Q: What surface does the binder cover, and what are the starting sequences?

A: The nanobody covers a mostly helical patch of an archaeal lipoate–protein ligase, or possibly one domain of it. The patch mixes acidic, hydrophobic and serine side chains. Both the structures and the binding outcomes here are computed, not measured.

Target: MGPRIRRAERKVPGGKLVQMTVDHDGAIRLTGDFFLHPEDELADLESFLSSLPRAGRDETVTLVREYVQSSGVTMIGLRPEDLADLLAEVRP

Starting nanobody: DVQLQASGGGSVQAGGSLRLSCVASQNLSDNGIVGWYRQVPGSQRERVALIFMNIITYAGSVEGRFTISRDNAKNSIYLQMNNLKPEDSAVYYCRASEGGRYWGQGTQVTVSS

Co-folded model of the target and the binder:
């Protein structure tokens, strides 16, 4: 009997499906054909998303957008809006 | 352009405490990302703790034992490390990000059994 993992996916504009999973500890993983540079920033983004408080969609989009801008990461094929929507699905 | 100076490392026995400090050469925006990372030789640098606005994240291995804080009046970022374990031994680096990523020089933490 393994732990439950919740999963969501979304088709992003011009790209392929992006998937988000959350395990029972709340750890978030992102997979899919998106581009993120520098690539070593993916783990930090996942940790940030895992630590976001539950909030309305607009608040979540704003926090993710500002994080991405402040971090200096380039993210293509995945928008803050997509992440907010995926979060809402995996964390009811 | 932002220069970061880390200090406060040293040797301590398991169960002990250390407080790391990092001073920035200029004011850091409240919207900037600040944090601490650590690296053991031969491994990738790993996140220990980050602050973005009022959101704080910790690596699972340090949660409950380490506390990150910032004091904007002193352009400083701190890491209070309690109940230290040998696995916490590493070079610790502070980070500031504001459109770009800036790293401090490391400070060595060595925890003996």
């Amino acid at each position: 009997m393994g732990p439950r993992i919740r999963r969501a996916e979304r088709k992003v504009p011009g790209g392929k499906l992006v998937q988000m999973t959350v395990d029972h500890d709340g750890a978030i993983r992102l997979t899919g054909d998106f581009f993120l540079h520098p690539e070593d920033e993916l783990a930090d983004l996942e940790s940030f998303l895992s630590s976001l408080p539950r909030a309305g969609r607009d608040e979540t989009v704003t926090l993710v957008r500002e994080y991405v801008q402040s971090s200096g990461v380039t993210m293509i094929g995945l928008r803050p809006e997509d992440l907010a929507d995926l979060l809402a699905e995996v964390r009811p | 352009d932002v220069q970061l100076q880390a200090s406060g490392g040293g040797s301590v026995q398991a169960g002990g405490s250390l407080r790391l400090s990092c001073v920035a050469s200029q004011n850091l925006s409240d919207n900037g990302i600040v944090g601490w990372y650590r690296q053991v030789p031969g491994s990738q640098r790993e996140r220990v703790a980050l602050i973005f606005m009022n959101i704080i994240t910790y690596a699972g291995s340090v949660e409950g034992r380490f506390t990150i804080s910032r004091d904007n009046a002193k352009n400083s970022i701190y890491l209070q490390m309690n109940n230290l374990k040998p696995e916490d031994s590493a070079v610790y680096y502070c980070r500031a990000s504001e459109g770009g990523r800036y790293w401090g020089q490391g400070t060595q933490v060595t925890v003996s059994s």

Q: How do the two meet?

A: Numbering sequentially along each chain, the binder's CDR1 lies against target Y67, S70 and S71. CDR2 covers target F48, L63 and their neighbours, while CDR3 arginines pair with target E41 and D44. Framework Y37 and R47 hydrogen-bond to target D44 and S47. Every mutation is in the binder, and the best design so far is the baseline.

Q: What does T57S do in CDR2?

A: The prediction is essentially unchanged. Threonine rests against target S51, whereas serine, lacking the methyl group, hydrogen-bonds to S51 and to the side chain and backbone of target S47. The exchange seems even, and the baseline stays.

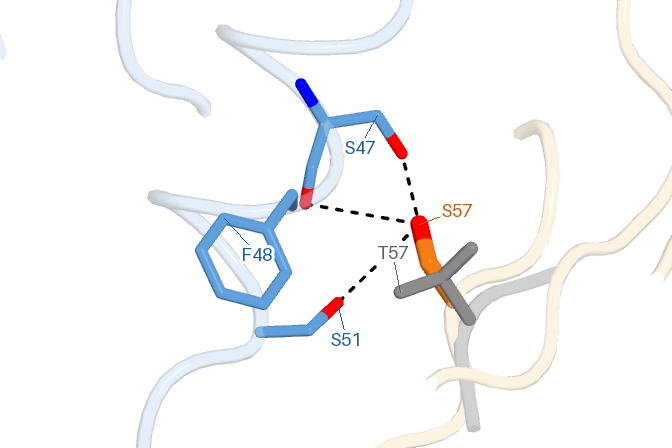
T57S beside target S47, F48 and S51, with the old side chain gray, the new one orange and target residues blue. Here and below, any dashes link polar atoms that lie close in one sampled model; some don't hold up in repeat predictions, and the text doesn't count them.

Q: What about I33Y/F52R, in CDR1 and CDR2?

A: It brings a large predicted loss. I33 lies against target Y67, S70 and S71, and F52 against F48, E66 and Y67. The mutant cannot be placed reliably, so its contacts are unknown. Extra bulk at 33 or a charge beside the aromatic rings could be responsible.

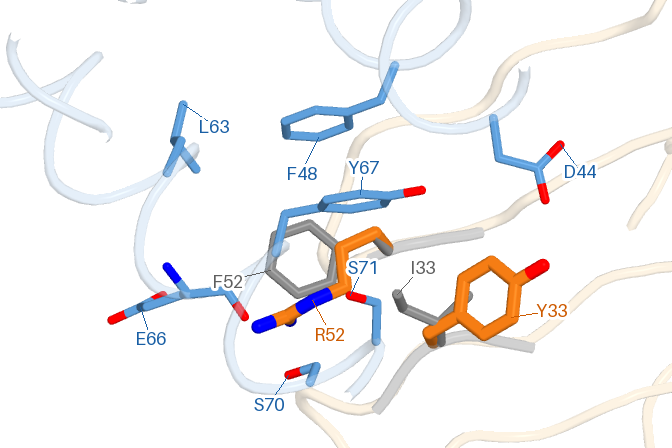
I33Y/F52R laid onto the baseline pose, near target F48, E66, Y67 and S70.

Q: And I33W/R101N?

A: This mutant comes out far behind in the prediction, with no dependable pose. Tryptophan is much larger than the isoleucine beside target Y67, and asparagine cannot reproduce the salt bridge from CDR3's R101 to target E41. Either might account for it.

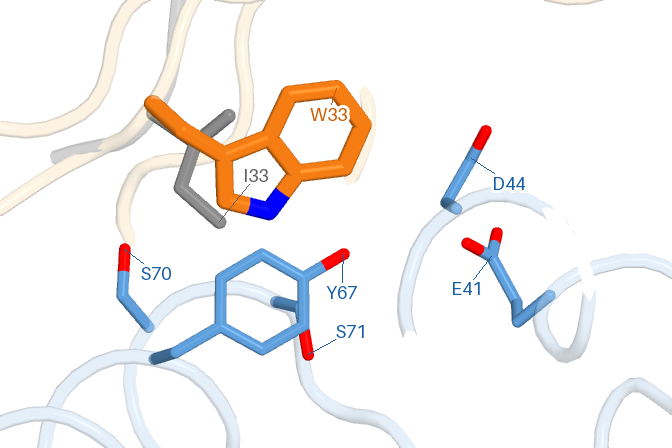
I33W with target Y67, S70 and S71.

Q: How does L50I/S97G fare?

A: It is predicted to bind far worse. L50 in CDR2 only grazes target Y67, while S97 in CDR3 rests against target S71. The mutant's placement is uncertain. Branching near the backbone at 50 or added flexibility at 97 may disturb the loops, but that is conjecture.

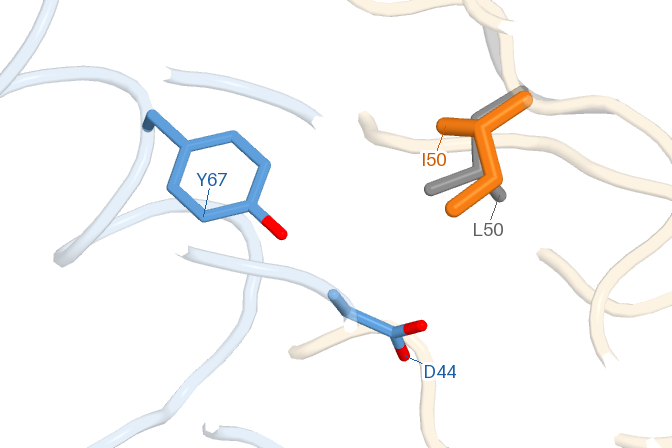
L50I near target D44 and Y67.

Q: What happens with F52H alone?

A: It is predicted to destabilize the complex. Histidine keeps a ring but is smaller and more polar than phenylalanine. No trustworthy pose emerges, though the loss suggests that the surface around target F48 and Y67 prefers a hydrophobic partner.

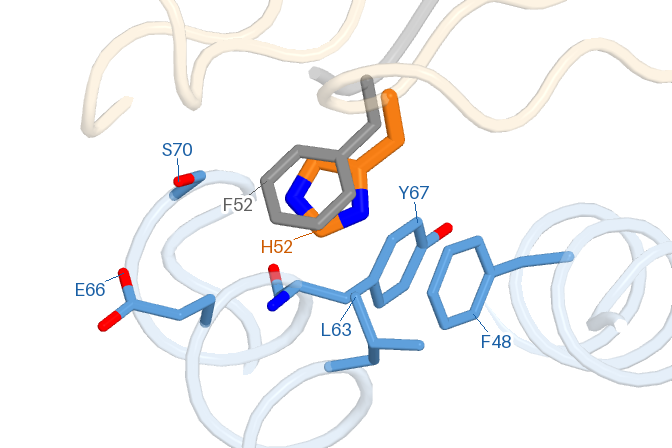
F52H among target F48, L63, E66 and Y67.

Q: And R101D alone?

A: The predicted loss is large, and the binder's position becomes unclear. Arginine lies along target E41 and forms a salt bridge with it. Aspartate removes that pairing and would bring negative charge to an acidic patch, the likely cause.

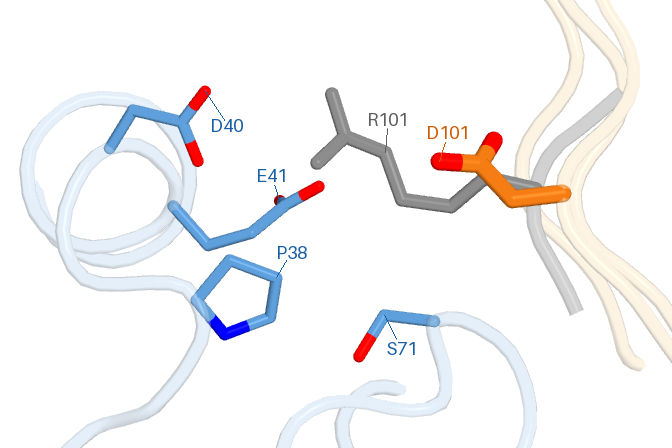
R101D laid onto the baseline pose, near target P38, D40 and E41.

Q: What does M53R do in CDR2?

A: It comes out ahead in the prediction. Methionine only brushes target L63 and E66. Arginine lays its long side chain against L63 and forms a salt bridge with E66, apparently suiting a spot where hydrophobic and acidic groups adjoin. Binder T57 also settles against target S47. M53R joins the baseline.

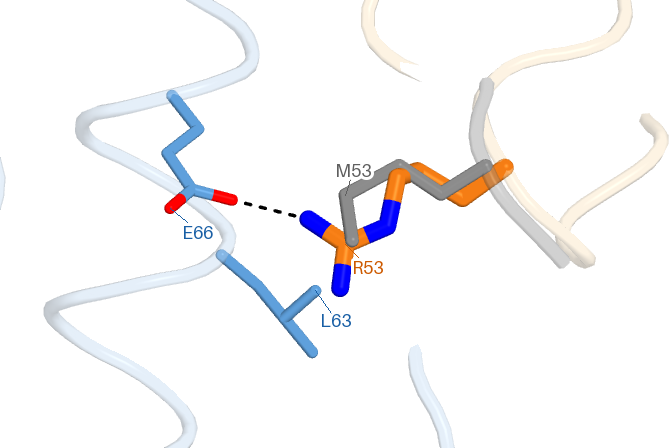
M53R beside target L63 and E66.

Q: What about G32A/T57S?

A: The pair gives a predicted gain, and both mutations are carried forward. Position 32 in CDR1 has no consistent target contact before or after, and 57 stays against target S47. Elsewhere, binder R101 gains hydrogen bonds to the backbone of target S71 and G72. Alanine may steady CDR1, since T57S alone is neutral in the starting design, but G32A is never tested separately.

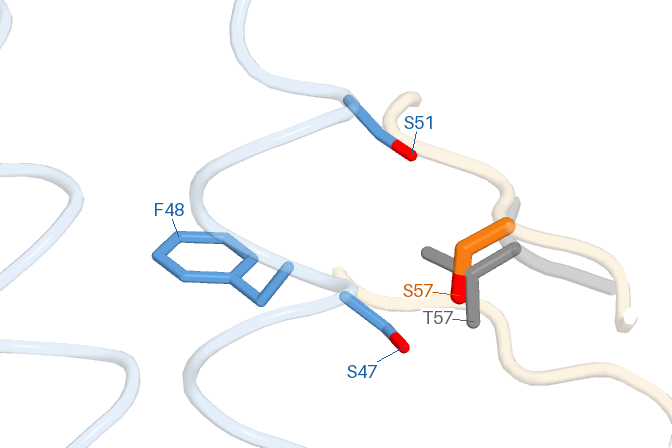
T57S with target S47, F48 and S51.

Q: How does F52I/R101K compare?

A: It is predicted to bind much worse, and no reliable arrangement is found. Isoleucine stays hydrophobic but loses the ring against target F48 and Y67. Lysine stays positive but lacks arginine's broad guanidinium group, and R101 now reaches target P38, E41, S71 and G72. Shape may matter at either site.

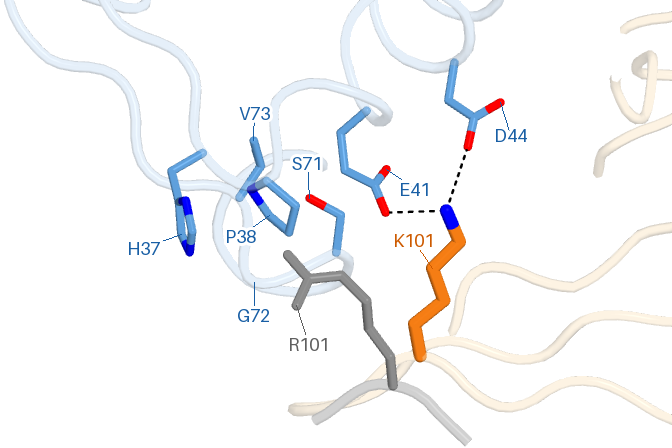
R101K near target P38, E41, S71 and G72.

Q: And F52W/S57G?

A: This one falls behind in the prediction. Tryptophan keeps phenylalanine's partners and adds target L63, while glycine gives up target S47 and scarcely reaches S51. Hydrogen bonds from binder E98 to target S70 and from R101 to target G72 disappear. The larger ring may shift the binder, or the missing serine may be the cost.

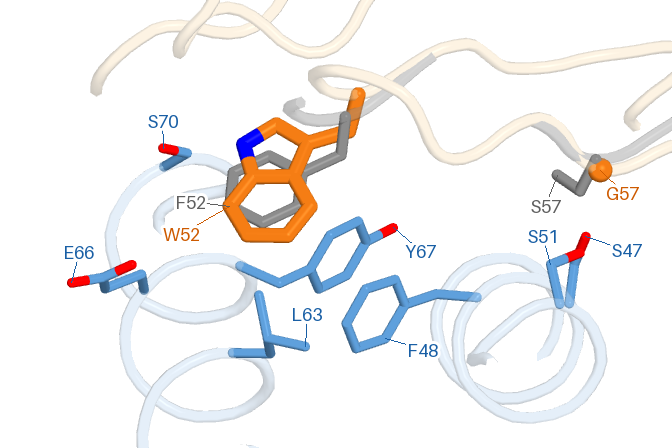
F52W/S57G with target S47, F48, L63 and Y67.

Q: What comes of S57N/G99D?

A: The prediction stays about level, so the baseline is retained. Asparagine remains against target S47 and hydrogen-bonds to its backbone and to S51. In CDR3, G99's backbone hydrogen bond to target S70 gives way to a faint contact from aspartate. Both mutations may be tolerated, or their effects may cancel.

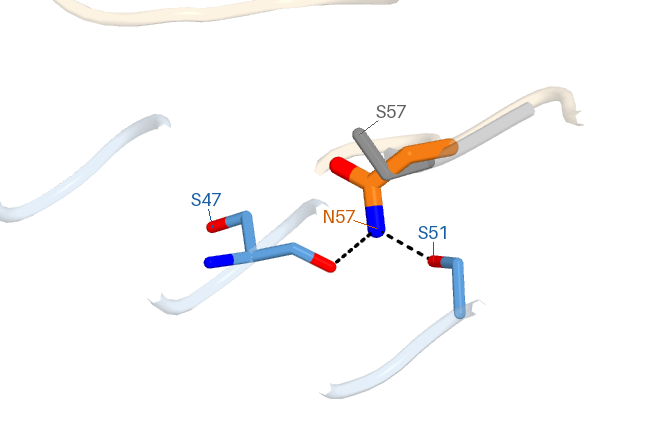
S57N beside target S47 and S51.

Q: What about L50Y/G99H?

A: The result is a predicted loss. L50 now rests against target D44, whereas tyrosine lies against target F48 and hydrogen-bonds to its backbone. Binder S57 trades its packing for hydrogen bonds, and binder I55 loses F48, perhaps displaced by tyrosine. Histidine also forfeits the backbone bond to target S70, so the cause is unresolved.

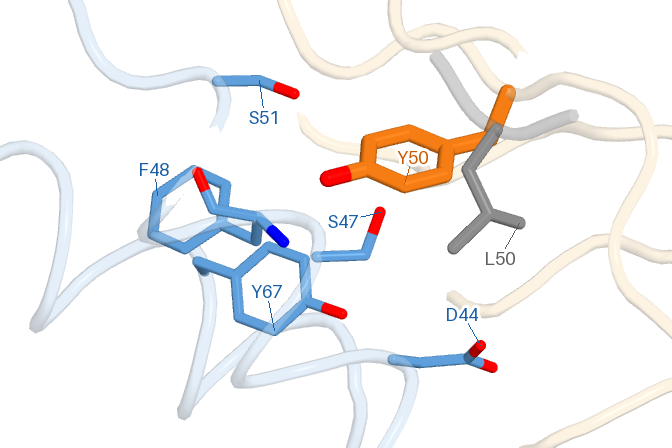
L50Y near target D44, F48 and Y67.

Q: What does I55E/I56N do in CDR2?

A: It is predicted to destabilize the complex greatly. I55 nestles among target F48, S51, L52, P53 and L63, but glutamate keeps only P53. Asparagine loses I56's backbone hydrogen bond to target S51. A charge in that mostly hydrophobic site is a plausible cause, though the mutations are not separated.

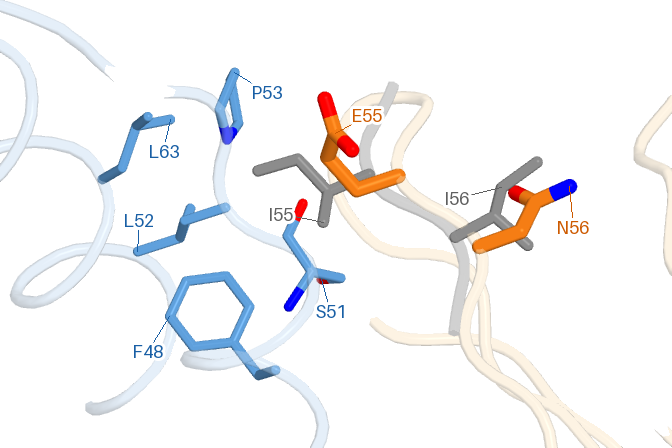
I55E/I56N with target F48, S51, P53 and L63.

Q: And I33D/F52G?

A: It lands far behind in the prediction, without a credible pose. Both original side chains lie against target Y67. Aspartate is short and charged, and glycine has no side chain, so the hydrophobic cover over that ring is presumably lost.

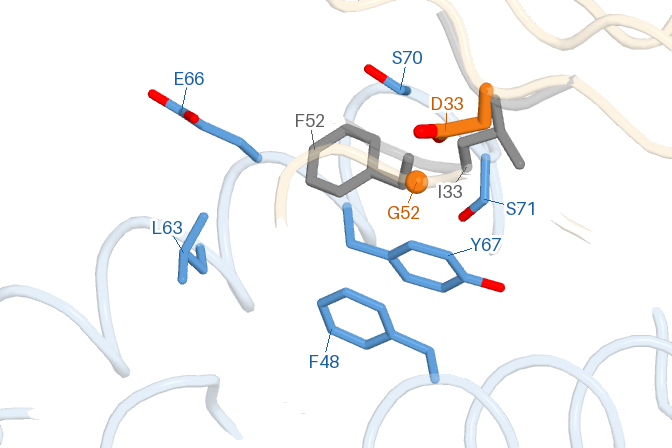
I33D/F52G laid onto the baseline pose, near target F48, Y67 and S70.

Q: How does V34L/I56M fare?

A: It is predicted to bind better, and both mutations enter the baseline. Position 34 in CDR1 makes no lasting target contact with either residue. Methionine keeps the backbone hydrogen bond to target S51, and binder S57 gains one to target S47. These contacts explain little, and the benefit may come from packing within the nanobody.

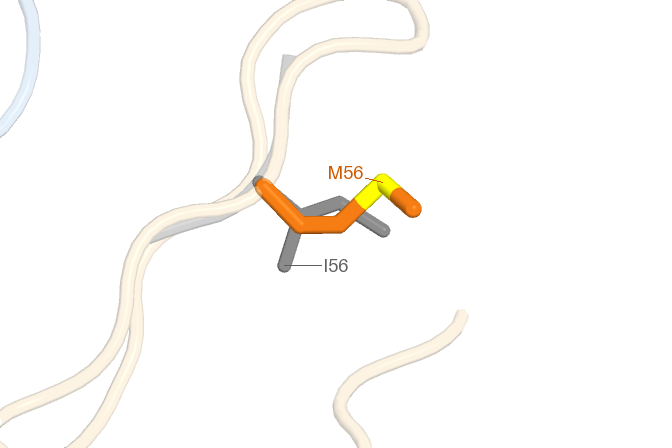
I56M, with no target residue close enough to be drawn.

Q: What happens with R53Y/S57R?

A: There is a large predicted loss. Tyrosine lies against target L63 and E66 but replaces the E66 salt bridge with a hydrogen bond. Arginine at 57 keeps serine's contacts with target S47, yet binder I55 loses target F48 and L63. Lost charge pairing and crowding of CDR2 could both contribute.

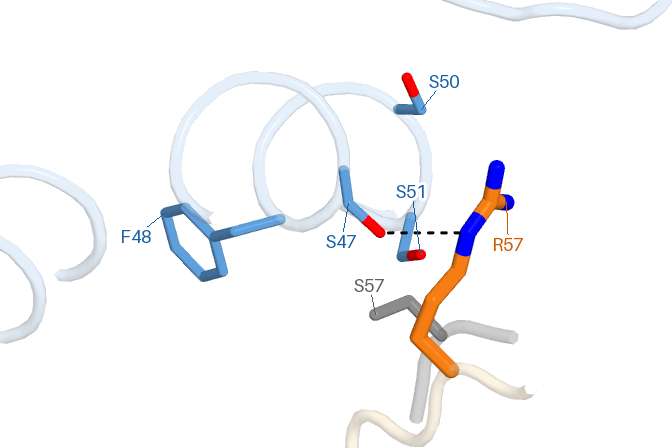
S57R beside target S47, F48 and S51.

Q: And F52R/R101K?

A: This mutant is predicted to bind far worse, and its pose is unresolved. It puts a charge where phenylalanine meets target F48 and Y67, and again removes the arginine linking target E41 with the S71 and G72 backbone. Neither mutation can be singled out.

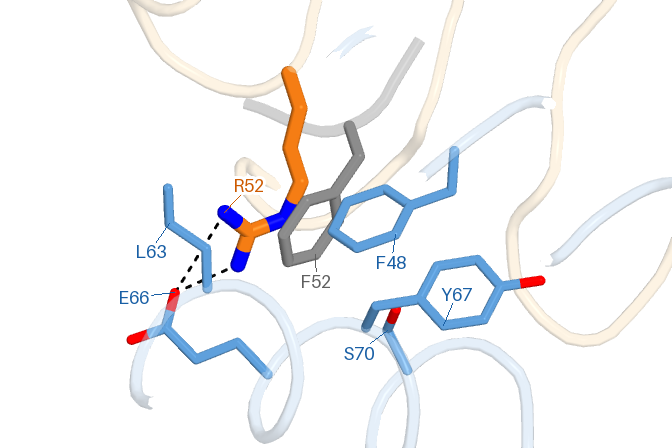
F52R among target F48, L63, E66 and Y67.

Q: What about R53E/G99F?

A: It comes out behind in the prediction. The salt bridge to target E66 becomes a close approach of negative charges, which probably repel. Phenylalanine at 99 also loses the backbone bond to target S70 and finds no regular partner.

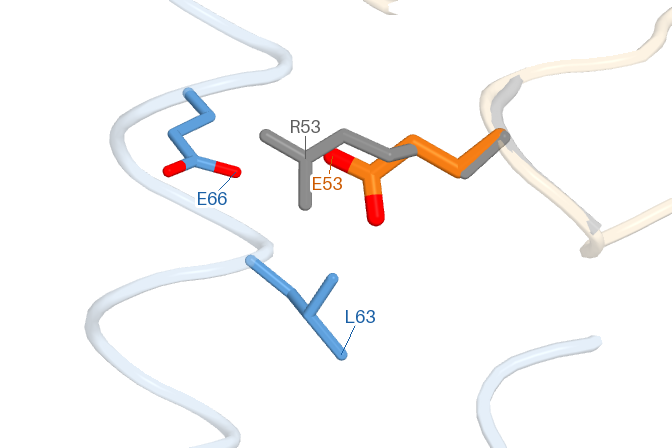
R53E beside target L63 and E66.

Q: Which design is best overall?

A: The one carrying G32A/V34L/M53R/I56M/T57S. It comes out far ahead of the start in the prediction, with a confidently modelled interface.

Final nanobody: DVQLQASGGGSVQAGGSLRLSCVASQNLSDNAILGWYRQVPGSQRERVALIFRNIMSYAGSVEGRFTISRDNAKNSIYLQMNNLKPEDSAVYYCRASEGGRYWGQGTQVTVSS

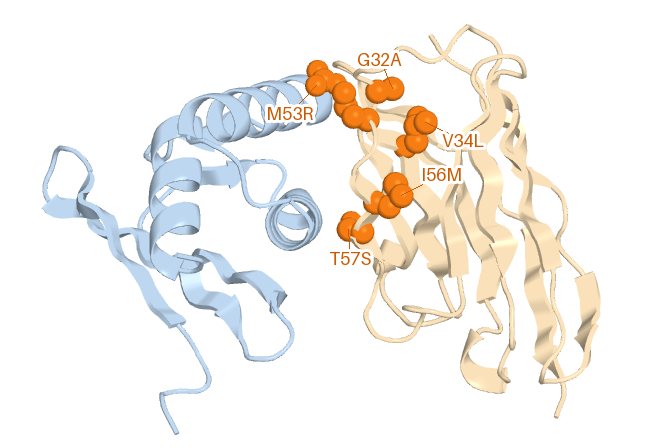
The final complex, with the target pale blue, the binder pale orange and side chains that differ from the start as orange spheres.

Q: What does this target want from a binder?

A: The predictions favor a hydrophobic centre flanked by positive charge. Binder I33, F52 and I55 cover the surface around target F48, L63 and Y67, with phenylalanine preferred at 52. Arginine at 53 pairs with target E66, and arginine at 101 pairs with E41 while bonding to the nearby backbone. Binder Y37, R47 and R95 engage target D44, though their importance is untested. Position 57 suits a modest polar side chain facing target S47 and S51.

The predictions disfavor acidic residues at 53 or 101 and polar or charged replacements in the hydrophobic centre. Bulky rings at 33 or 50 and lysine at 101 also look risky, although that evidence comes only from paired mutations.